Scientist: The target is a histidine kinase from Caballeronia, possibly a single domain of it: MLLANADKALGESLSSLFALKGFSTDFALDVTSVRTIVRSWKPQVTFLDTRIGGCGNYALVRELRVLNGDRSGVIIAMSSFLPEEPVHLLKEAGYDGHCRRPCAVWQMTDLLEEFFAPGPGSAR

The starting design is a nanobody: QVQLVESGGGSVQAGGSLRLSCAASGSSVSDLYMGWYRQAPGKQRELVAAIINDRNIRYADFVKGRFTISRDNAKNTVYLQMNSLKPEDTAVYYCKALILFGPGYGDDSDYWGQGTQVTVSS

Here is the predicted structure of the unmutated complex.
Amino acid sequence: MLLANADKALGESLSSLFALKGFSTDFALDVTSVRTIVRSWKPQVTFLDTRIGGCGNYALVRELRVLNGDRSGVIIAMSSFLPEEPVHLLKEAGYDGHCRRPCAVWQMTDLLEEFFAPGPGSAR
Amino acid sequence: QVQLVESGGGSVQAGGSLRLSCAASGSSVSDLYMGWYRQAPGKQRELVAAIINDRNIRYADFVKGRFTISRDNAKNTVYLQMNSLKPEDTAVYYCKALILFGPGYGDDSDYWGQGTQVTVSS
């Protein structure tokens, strides 16, 4: 999984938590890093903070869908602040879901555990 | 509020086929994680197949290509086509939905159907 958020301390804390749960996790602070990691590592799921590149990151998500097609995985919007981005704009850009504030850790782990098969020594 | 209704269960001989349907109401299936689960007597409920979008489909290892999950957005329905059925496939099959685009990921974001019985006789 990829976690994309401009808050370095939050990203490090969540990445450490998910790594302890056995998920393969990477963290990105900016749009350039998101693009690079998605292109090379091709994460199965990306939790993308809507403010990391500004205004819902619509151009970035559209680019990721063109660049990797079906291999861009699942992209979930994370809203850190109000007002939240309109759902119809998130859908139009290519987001697959929206984890509204507060985006609870158990909601993230439920999706990862139920849908995404872990490798040896990873979470189920 | 999402409601799920399973149908298509029944009794079939080993090697036979069944098609399960999960009709959703209260939300579009395109906004949902949809999964099929099964529970045999005395066993824990286990994942059979799941679909998030047309690009992201998962099957349990025991499926081994025998089952296919699909969805029809116009009918707001998710299907499980079950082929080459075996007696060990006998269980109650449940449909589950998780709201991916909704009012939030709260405690009421998970929805279950009441289940449909599948019985495979040798």

How does it sit?

Colleague: Numbering sequentially along each chain, the binder's CDR2 gathers around target Val74 and Phe115. In CDR3, Phe101 lies between target Val87, Lys91 and the stretch from Tyr95 to His98, while Leu100 pairs its backbone with that histidine. Binder Asp31 and Lys96 form salt bridges with target Lys91 and Glu114, respectively. All structures and effects here come from comparing computer-predicted interfaces, with nothing measured. Each design is judged against the template, the best one so far.

Scientist: What does Gly102→Leu + Pro103→Asp do? Both original CDR3 residues only graze target Arg100.

Colleague: The pair is predicted to be tolerated, with no real gain, so the template stays. Asp103 hydrogen-bonds to Arg100 through its backbone, but Leu102 only skims the target, probably burying too little to matter.

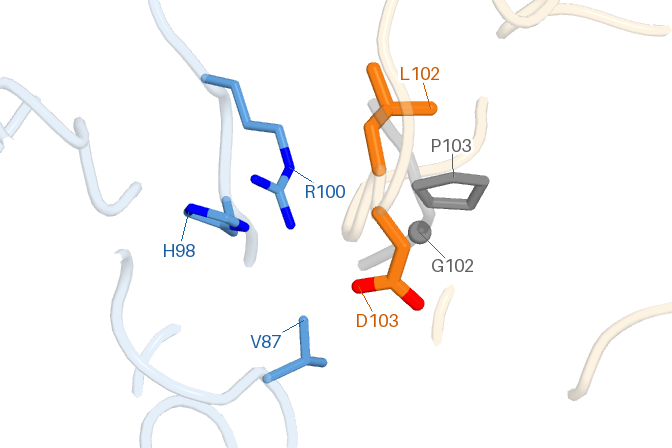
Gly102→Leu + Pro103→Asp near target Val87, His98 and Arg100, with old side chains gray, new ones orange and target residues blue. Only one of the repeated predictions is pictured each time, with dashes for its possible hydrogen bonds; the discussion ignores those that don't recur across predictions.

Scientist: And Tyr105→Arg? This CDR3 tyrosine rests on target His98 and Cys99, with a backbone hydrogen bond to Gln107.

Colleague: Predicted binding is about the same, and the edit is not kept. Arginine merely brushes target Trp106 and Gln107, while binder Leu98 gains contact with target Leu111. The tyrosine's contacts seem dispensable.

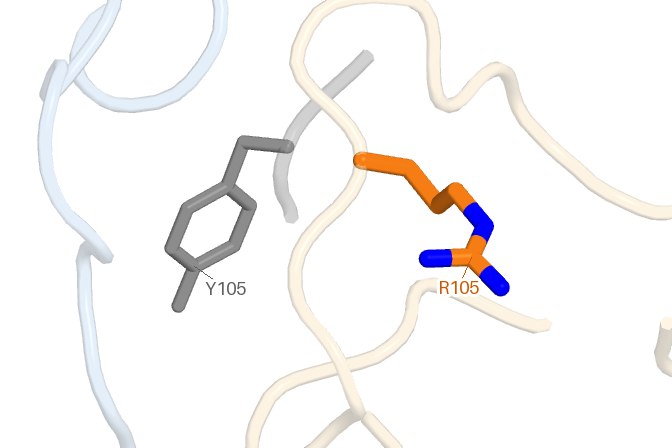
Tyr105→Arg, with the old binder laid onto the new pose and no target residue close enough to draw.

Scientist: Take Arg58→Asn + Asp107→Ser. Arg58, in CDR2, hydrogen-bonds to the backbone of target Glu114 and Phe115 and lies against Phe115 and Ala117. Asp107, in CDR3, grazes target Trp106.

Colleague: The calculation has no preference, so the template stands. Asn58 retains both the hydrogen bond and the packing with Phe115, which may be enough, and Ser107 remains peripheral.

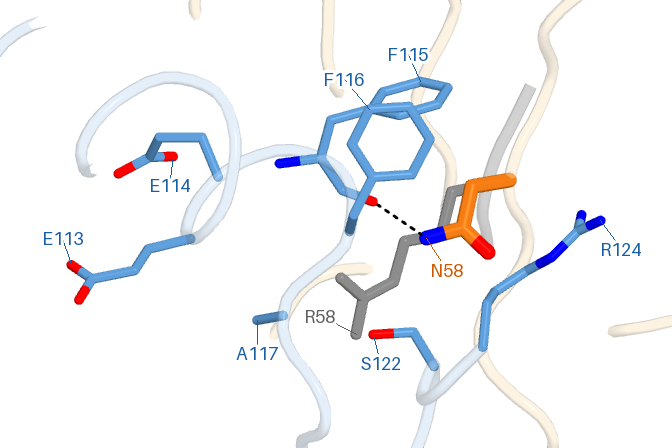
Arg58→Asn beside target Glu114, Phe115 and Ala117.

Scientist: What about Ala50→Val + Arg58→Ile? Both CDR2 residues touch target Phe115.

Colleague: That design is far less likely to bind, by the model, and is dropped. It cannot be placed reliably, so there are no new contacts to read. Valine might crowd Phe115, and isoleucine's side chain cannot hydrogen-bond, but the two effects are inseparable here.

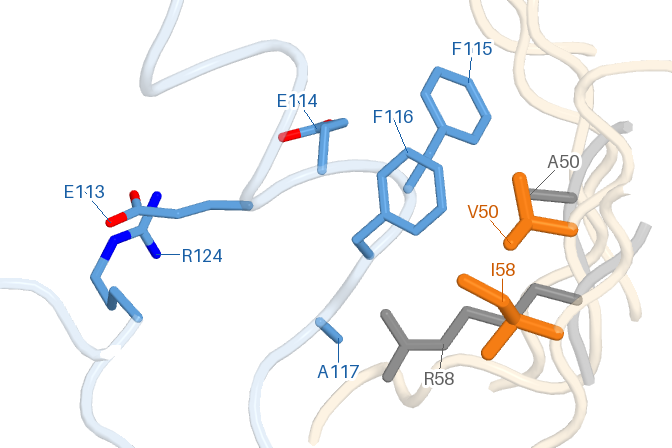
Ala50→Val + Arg58→Ile near target Glu114, Phe115 and Ala117.

Scientist: In CDR3, Lys96 bridges to target Glu114 and Gly104 just reaches target Arg100. How does Lys96→His + Gly104→Ala fare?

Colleague: It is strongly disfavored by the calculation and set aside, with no dependable binding pose. Histidine may suit that spot poorly, or the loop may need a backbone shape that glycine allows. Either edit could be responsible.

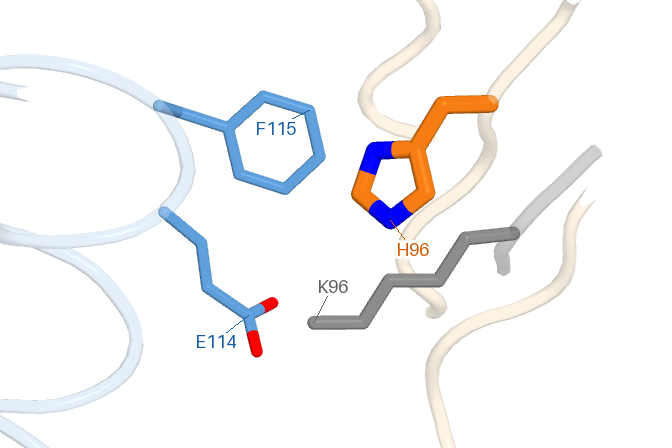
Lys96→His beside target Glu114 and Phe115.

Scientist: Consider Arg58→Glu + Gly106→Gln. Arg58 holds the target backbone at Glu114 and Phe115, and Gly106 in CDR3 skims target Trp106 and Gln107.

Colleague: The pair is predicted to be very damaging, so we keep the template. The pose is uncertain. Glutamate could be repelled by the acidic Glu113 and Glu114 on the target, though losing the loop glycine could matter as much.

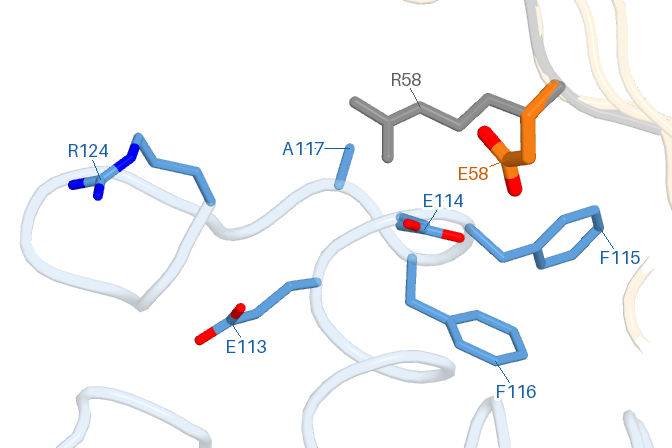
Arg58→Glu near target Glu113, Glu114 and Phe115, with the variant laid onto the earlier design's pose.

Scientist: What happens with Phe101→Leu? The ring touches target Val87, Lys91 and Tyr95 through His98.

Colleague: This is a poorer predicted binder, and phenylalanine stays. The model settles on no clear placement. Leucine is also hydrophobic, but smaller and not flat, so it probably fills this pocket less well.

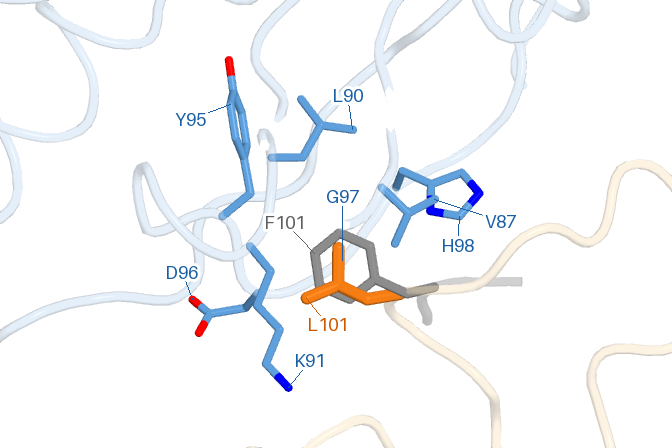
Phe101→Leu among target Val87, Lys91, Tyr95 and His98.

Scientist: And Gly102→Asn + Pro103→Asp, at the two positions that graze target Arg100?

Colleague: Predicted binding hardly moves, and neither edit is adopted. Both new residues lightly touch target Val87, and Asn102 also brushes His98. This part of the loop seems loosely engaged enough to accept varied chemistry.

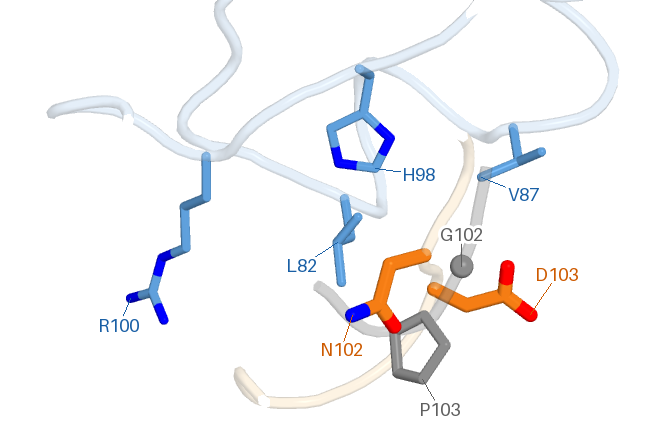
Gly102→Asn + Pro103→Asp near target Val87, His98 and Arg100.

Scientist: How about Phe101→Tyr + Tyr105→Arg? The first sits in the pocket by target Lys91, the second on His98 and Cys99.

Colleague: Together they are predicted to weaken binding and are discarded. Tyr101 keeps most of the packing and hydrogen-bonds to the backbone of target Tyr95 and Gly97, while Arg105 just skims Arg100. Since Arg105 alone is neutral, suspicion falls on Tyr101. Burying its hydroxyl may cost more than the new bonds repay.

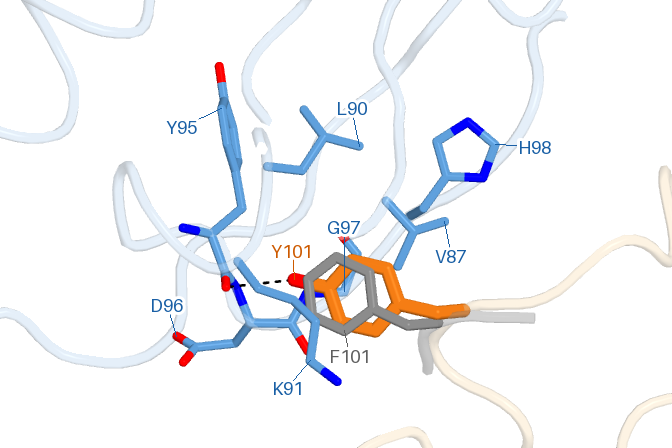
Phe101→Tyr among target Lys91, Tyr95, Gly97 and His98.

Scientist: Take Ile52→Trp + Arg58→Gln in CDR2. Ile52 lies against target Val74 and Phe115, and Arg58 holds the backbone nearby.

Colleague: By the model, this design is less likely to bind, so the template is unchanged. Trp52 additionally reaches target Leu111 and Glu114, and Gln58 keeps a hydrogen bond to Phe115. However, binder Tyr33 and Ala50 lose their packing against Phe115. The large ring may displace its neighbors, although glutamine could contribute.

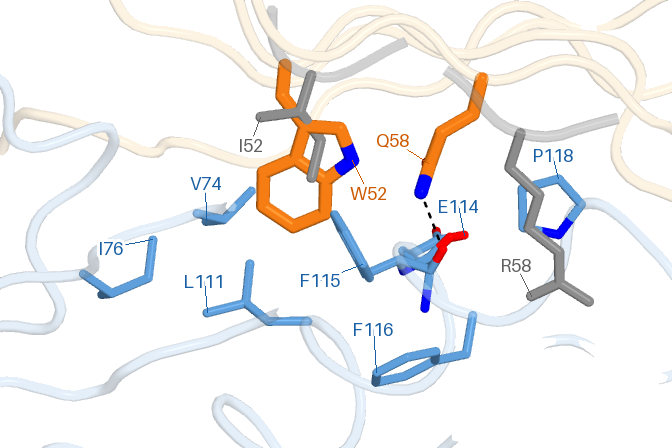
Ile52→Trp + Arg58→Gln around target Val74, Leu111, Glu114 and Phe115.

Scientist: What of Phe101→Trp + Asp110→Asn in CDR3? Phe101 occupies its pocket, while the binder's Asp110 has no consistent contact.

Colleague: The pair is predicted to be advantageous and becomes the template. Trp101 keeps the earlier contacts, reaches target Leu90 and hydrogen-bonds to the backbone of target Asp96. Binder Asn110 hydrogen-bonds to the target's own Asp110, and binder Gly102 gains a backbone bond to target His98. A fuller pocket and the removal of a negative charge facing another are both plausible reasons.

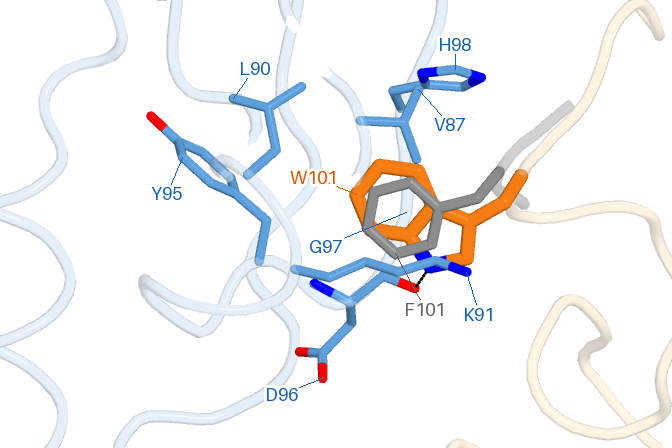
Phe101→Trp among target Val87, Leu90, Lys91, Asp96 and His98.

Scientist: And Tyr33→Lys in CDR1? In this template, the tyrosine leans on target Glu114 and Phe115 and hydrogen-bonds to the Glu114 backbone.

Colleague: Lysine is predicted to strengthen binding and is carried forward. It still touches Phe115, forms a salt bridge with Glu114 and hydrogen-bonds to the backbone of target Asp110 and Leu111. Binder Leu47 and Ala50 also settle against Glu114. A positive amine on a flexible chain likely suits this acidic end of a helix, where backbone oxygens are available.

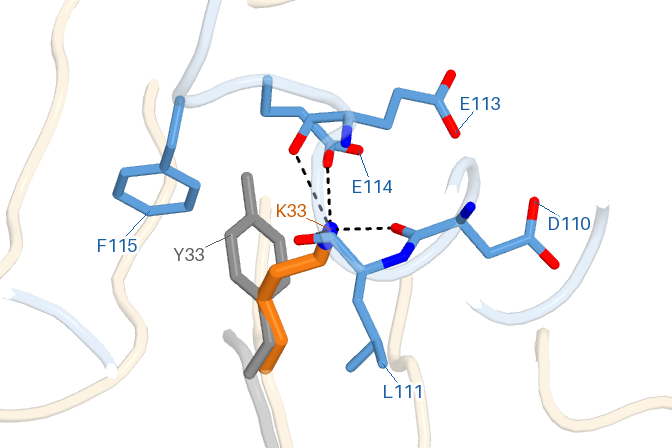
Tyr33→Lys beside target Asp110, Leu111, Glu114 and Phe115.

Scientist: What about Asn56→Leu + Pro103→Asp? Asn56 in CDR2 touches target Val74, and Pro103 now has a backbone hydrogen bond to target Arg100.

Colleague: The calculation favors this design, and both edits join the template. Leu56 spreads across target Gln44, Val74 and Phe115, while Asp103 preserves the backbone bond. Binder Arg55 shifts from target Asp70 toward Arg65 and Gly73. Better hydrophobic cover is the likelier explanation, since earlier pairs containing Asp103 are neutral, but Leu56 is not tested alone.

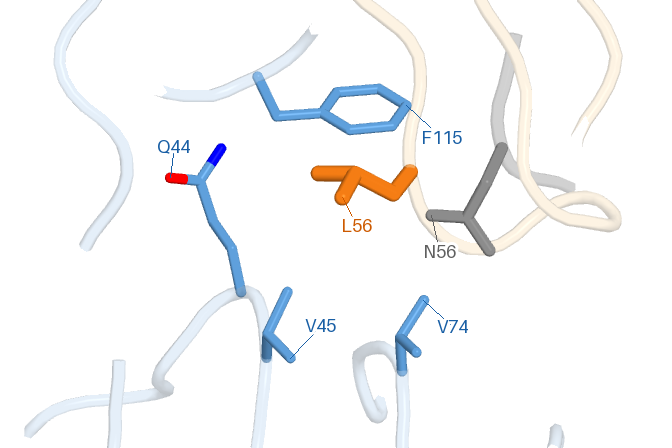
Asn56→Leu beside target Gln44, Val74 and Phe115.

Scientist: How does Lys33→Leu fare? The lysine engages target Glu114, Phe115 and the backbone of Asp110 and Leu111.

Colleague: It gives a much poorer predicted binder, so lysine stays. Leucine keeps only the Phe115 contact. Binder Leu47 and Ala50 come away from Glu114, and Ile52 from Val74. The amine's salt bridge and hydrogen bonds apparently seat this whole region, which a purely hydrophobic side chain cannot do.

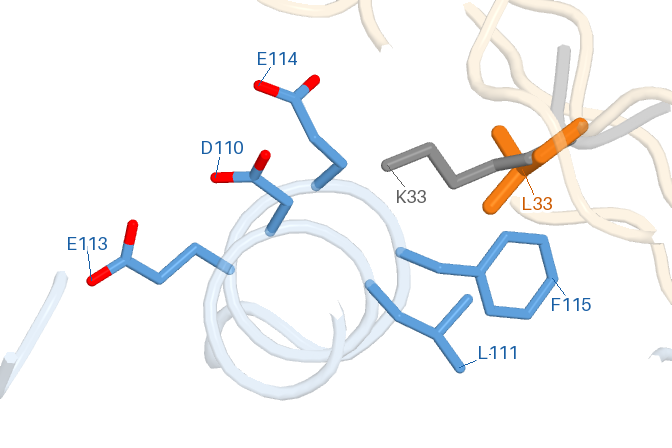
Lys33→Leu beside target Asp110, Leu111, Glu114 and Phe115.

Scientist: And Arg58→Gly? Here the arginine lies along target Glu114 and Phe115, hydrogen-bonding to the Glu114 backbone.

Colleague: It is predicted to be tolerated, without a gain, and is not kept. Glycine scarcely reaches either residue, and several contacts elsewhere disappear, including binder Lys96's bridge to target Glu113. The contacts do not explain why this costs so little. Arginine seems optional here, so the earlier losses involving this position may reflect unsuitable replacements or their partner edits.

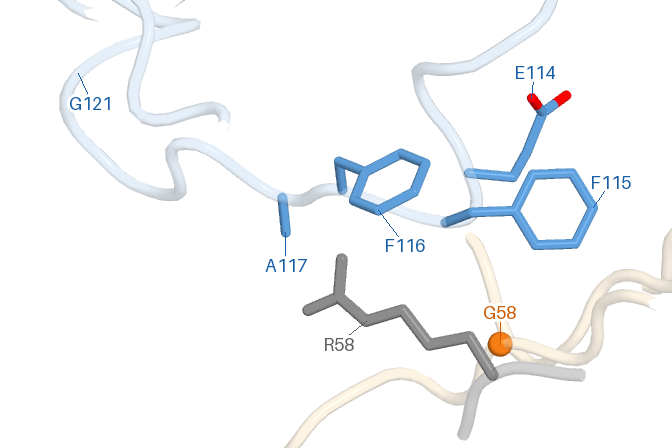
Arg58→Gly near target Glu114, Phe115 and Ala117.

Scientist: What does Lys33→Tyr + Trp101→Phe do? That restores the starting residues at the Glu114 salt bridge and in the pocket by target Leu90.

Colleague: The model makes this design much less likely to bind, and the template stands. The pose shifts. Tyr33 touches only target Leu111, and Phe101 lacks the Leu90 contact and the bond to target Asp96. A new salt bridge from binder Asp103 to target Arg100 does not compensate. Both sites probably suffer, though their shares are unknown.

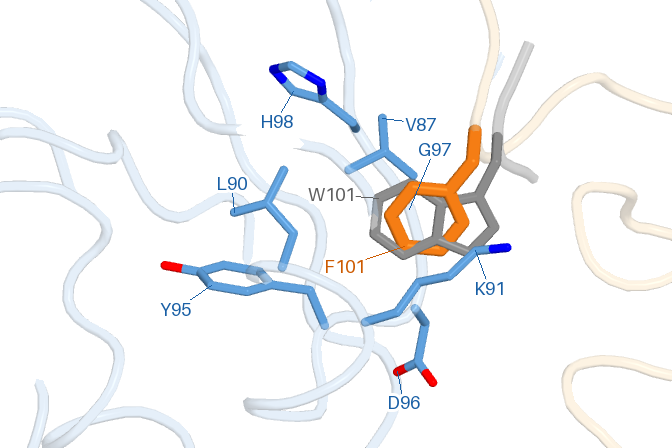
Trp101→Phe among target Val87, Leu90, Lys91 and Asp96.

Scientist: And Lys96→Tyr? This CDR3 lysine now bridges to target Glu113 and Glu114.

Colleague: Predicted binding is essentially unchanged, so lysine remains. Tyrosine only brushes Glu114, and the hydrogen bonds from binder Asp103 and Asn110 disappear. The bridges seem expendable here, perhaps because Lys33 already pairs with Glu114. The earlier histidine design lacks Lys33 and also changes Gly104, so it is not directly comparable.

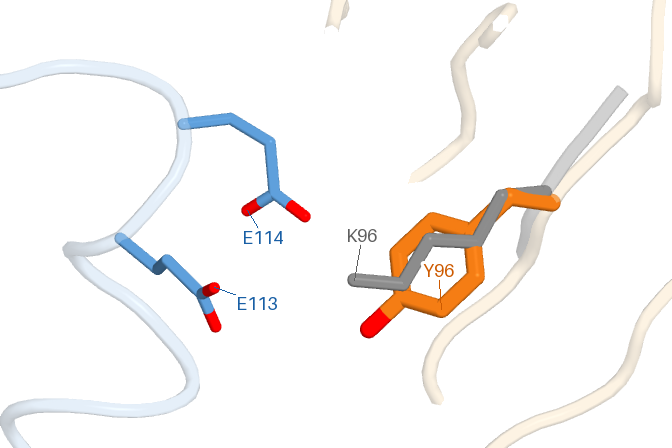
Lys96→Tyr beside target Glu113 and Glu114.

Scientist: Which design comes out best overall?

Colleague: The one carrying Tyr33→Lys + Asn56→Leu + Phe101→Trp + Pro103→Asp + Asp110→Asn. It is a far better predicted binder than the start, with a confidently modelled interface: QVQLVESGGGSVQAGGSLRLSCAASGSSVSDLKMGWYRQAPGKQRELVAAIINDRLIRYADFVKGRFTISRDNAKNTVYLQMNSLKPEDTAVYYCKALILWGDGYGDDSNYWGQGTQVTVSS

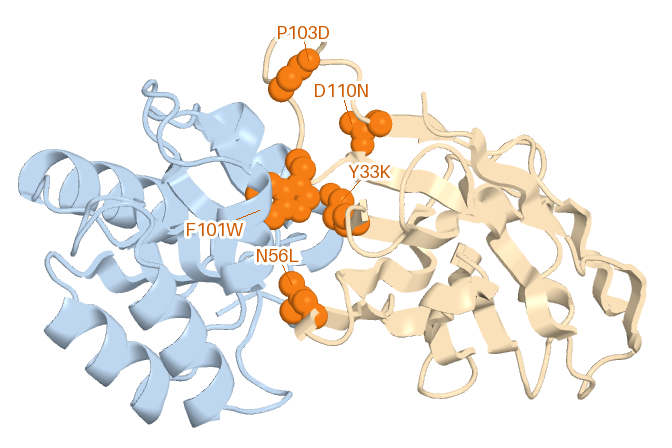
The whole final complex, with the target pale blue, the binder pale orange and side chains that differ from the start as orange spheres.

Scientist: So what does this target want from a binder?

Colleague: The predictions favor covering three patches. The acidic helix end around target Glu114 suits lysine at binder position 33, the only gain traced to a single edit. The pocket lined by target Val87, Leu90, Lys91 and Tyr95 through His98 suits a large aromatic at binder position 101, with tryptophan in the best design and the adjoining backbone bonded to His98. Target Val74 and Phe115 suit compact hydrophobic residues, namely binder Ala50, Ile52 and Leu56. Neutral asparagine opposite target Asp110 may also help.

The predictions argue against leucine or tyrosine at binder positions 33 and 101. Paired edits also suggest caution with extra bulk at 50 or 52, isoleucine or glutamate at 58, histidine at 96, and replacing Gly104 or Gly106. Binder positions 58, 96, 102, 103, 105 and 107 each accept some substitutions, so even a residue with several contacts need not be one that carries the predicted interface.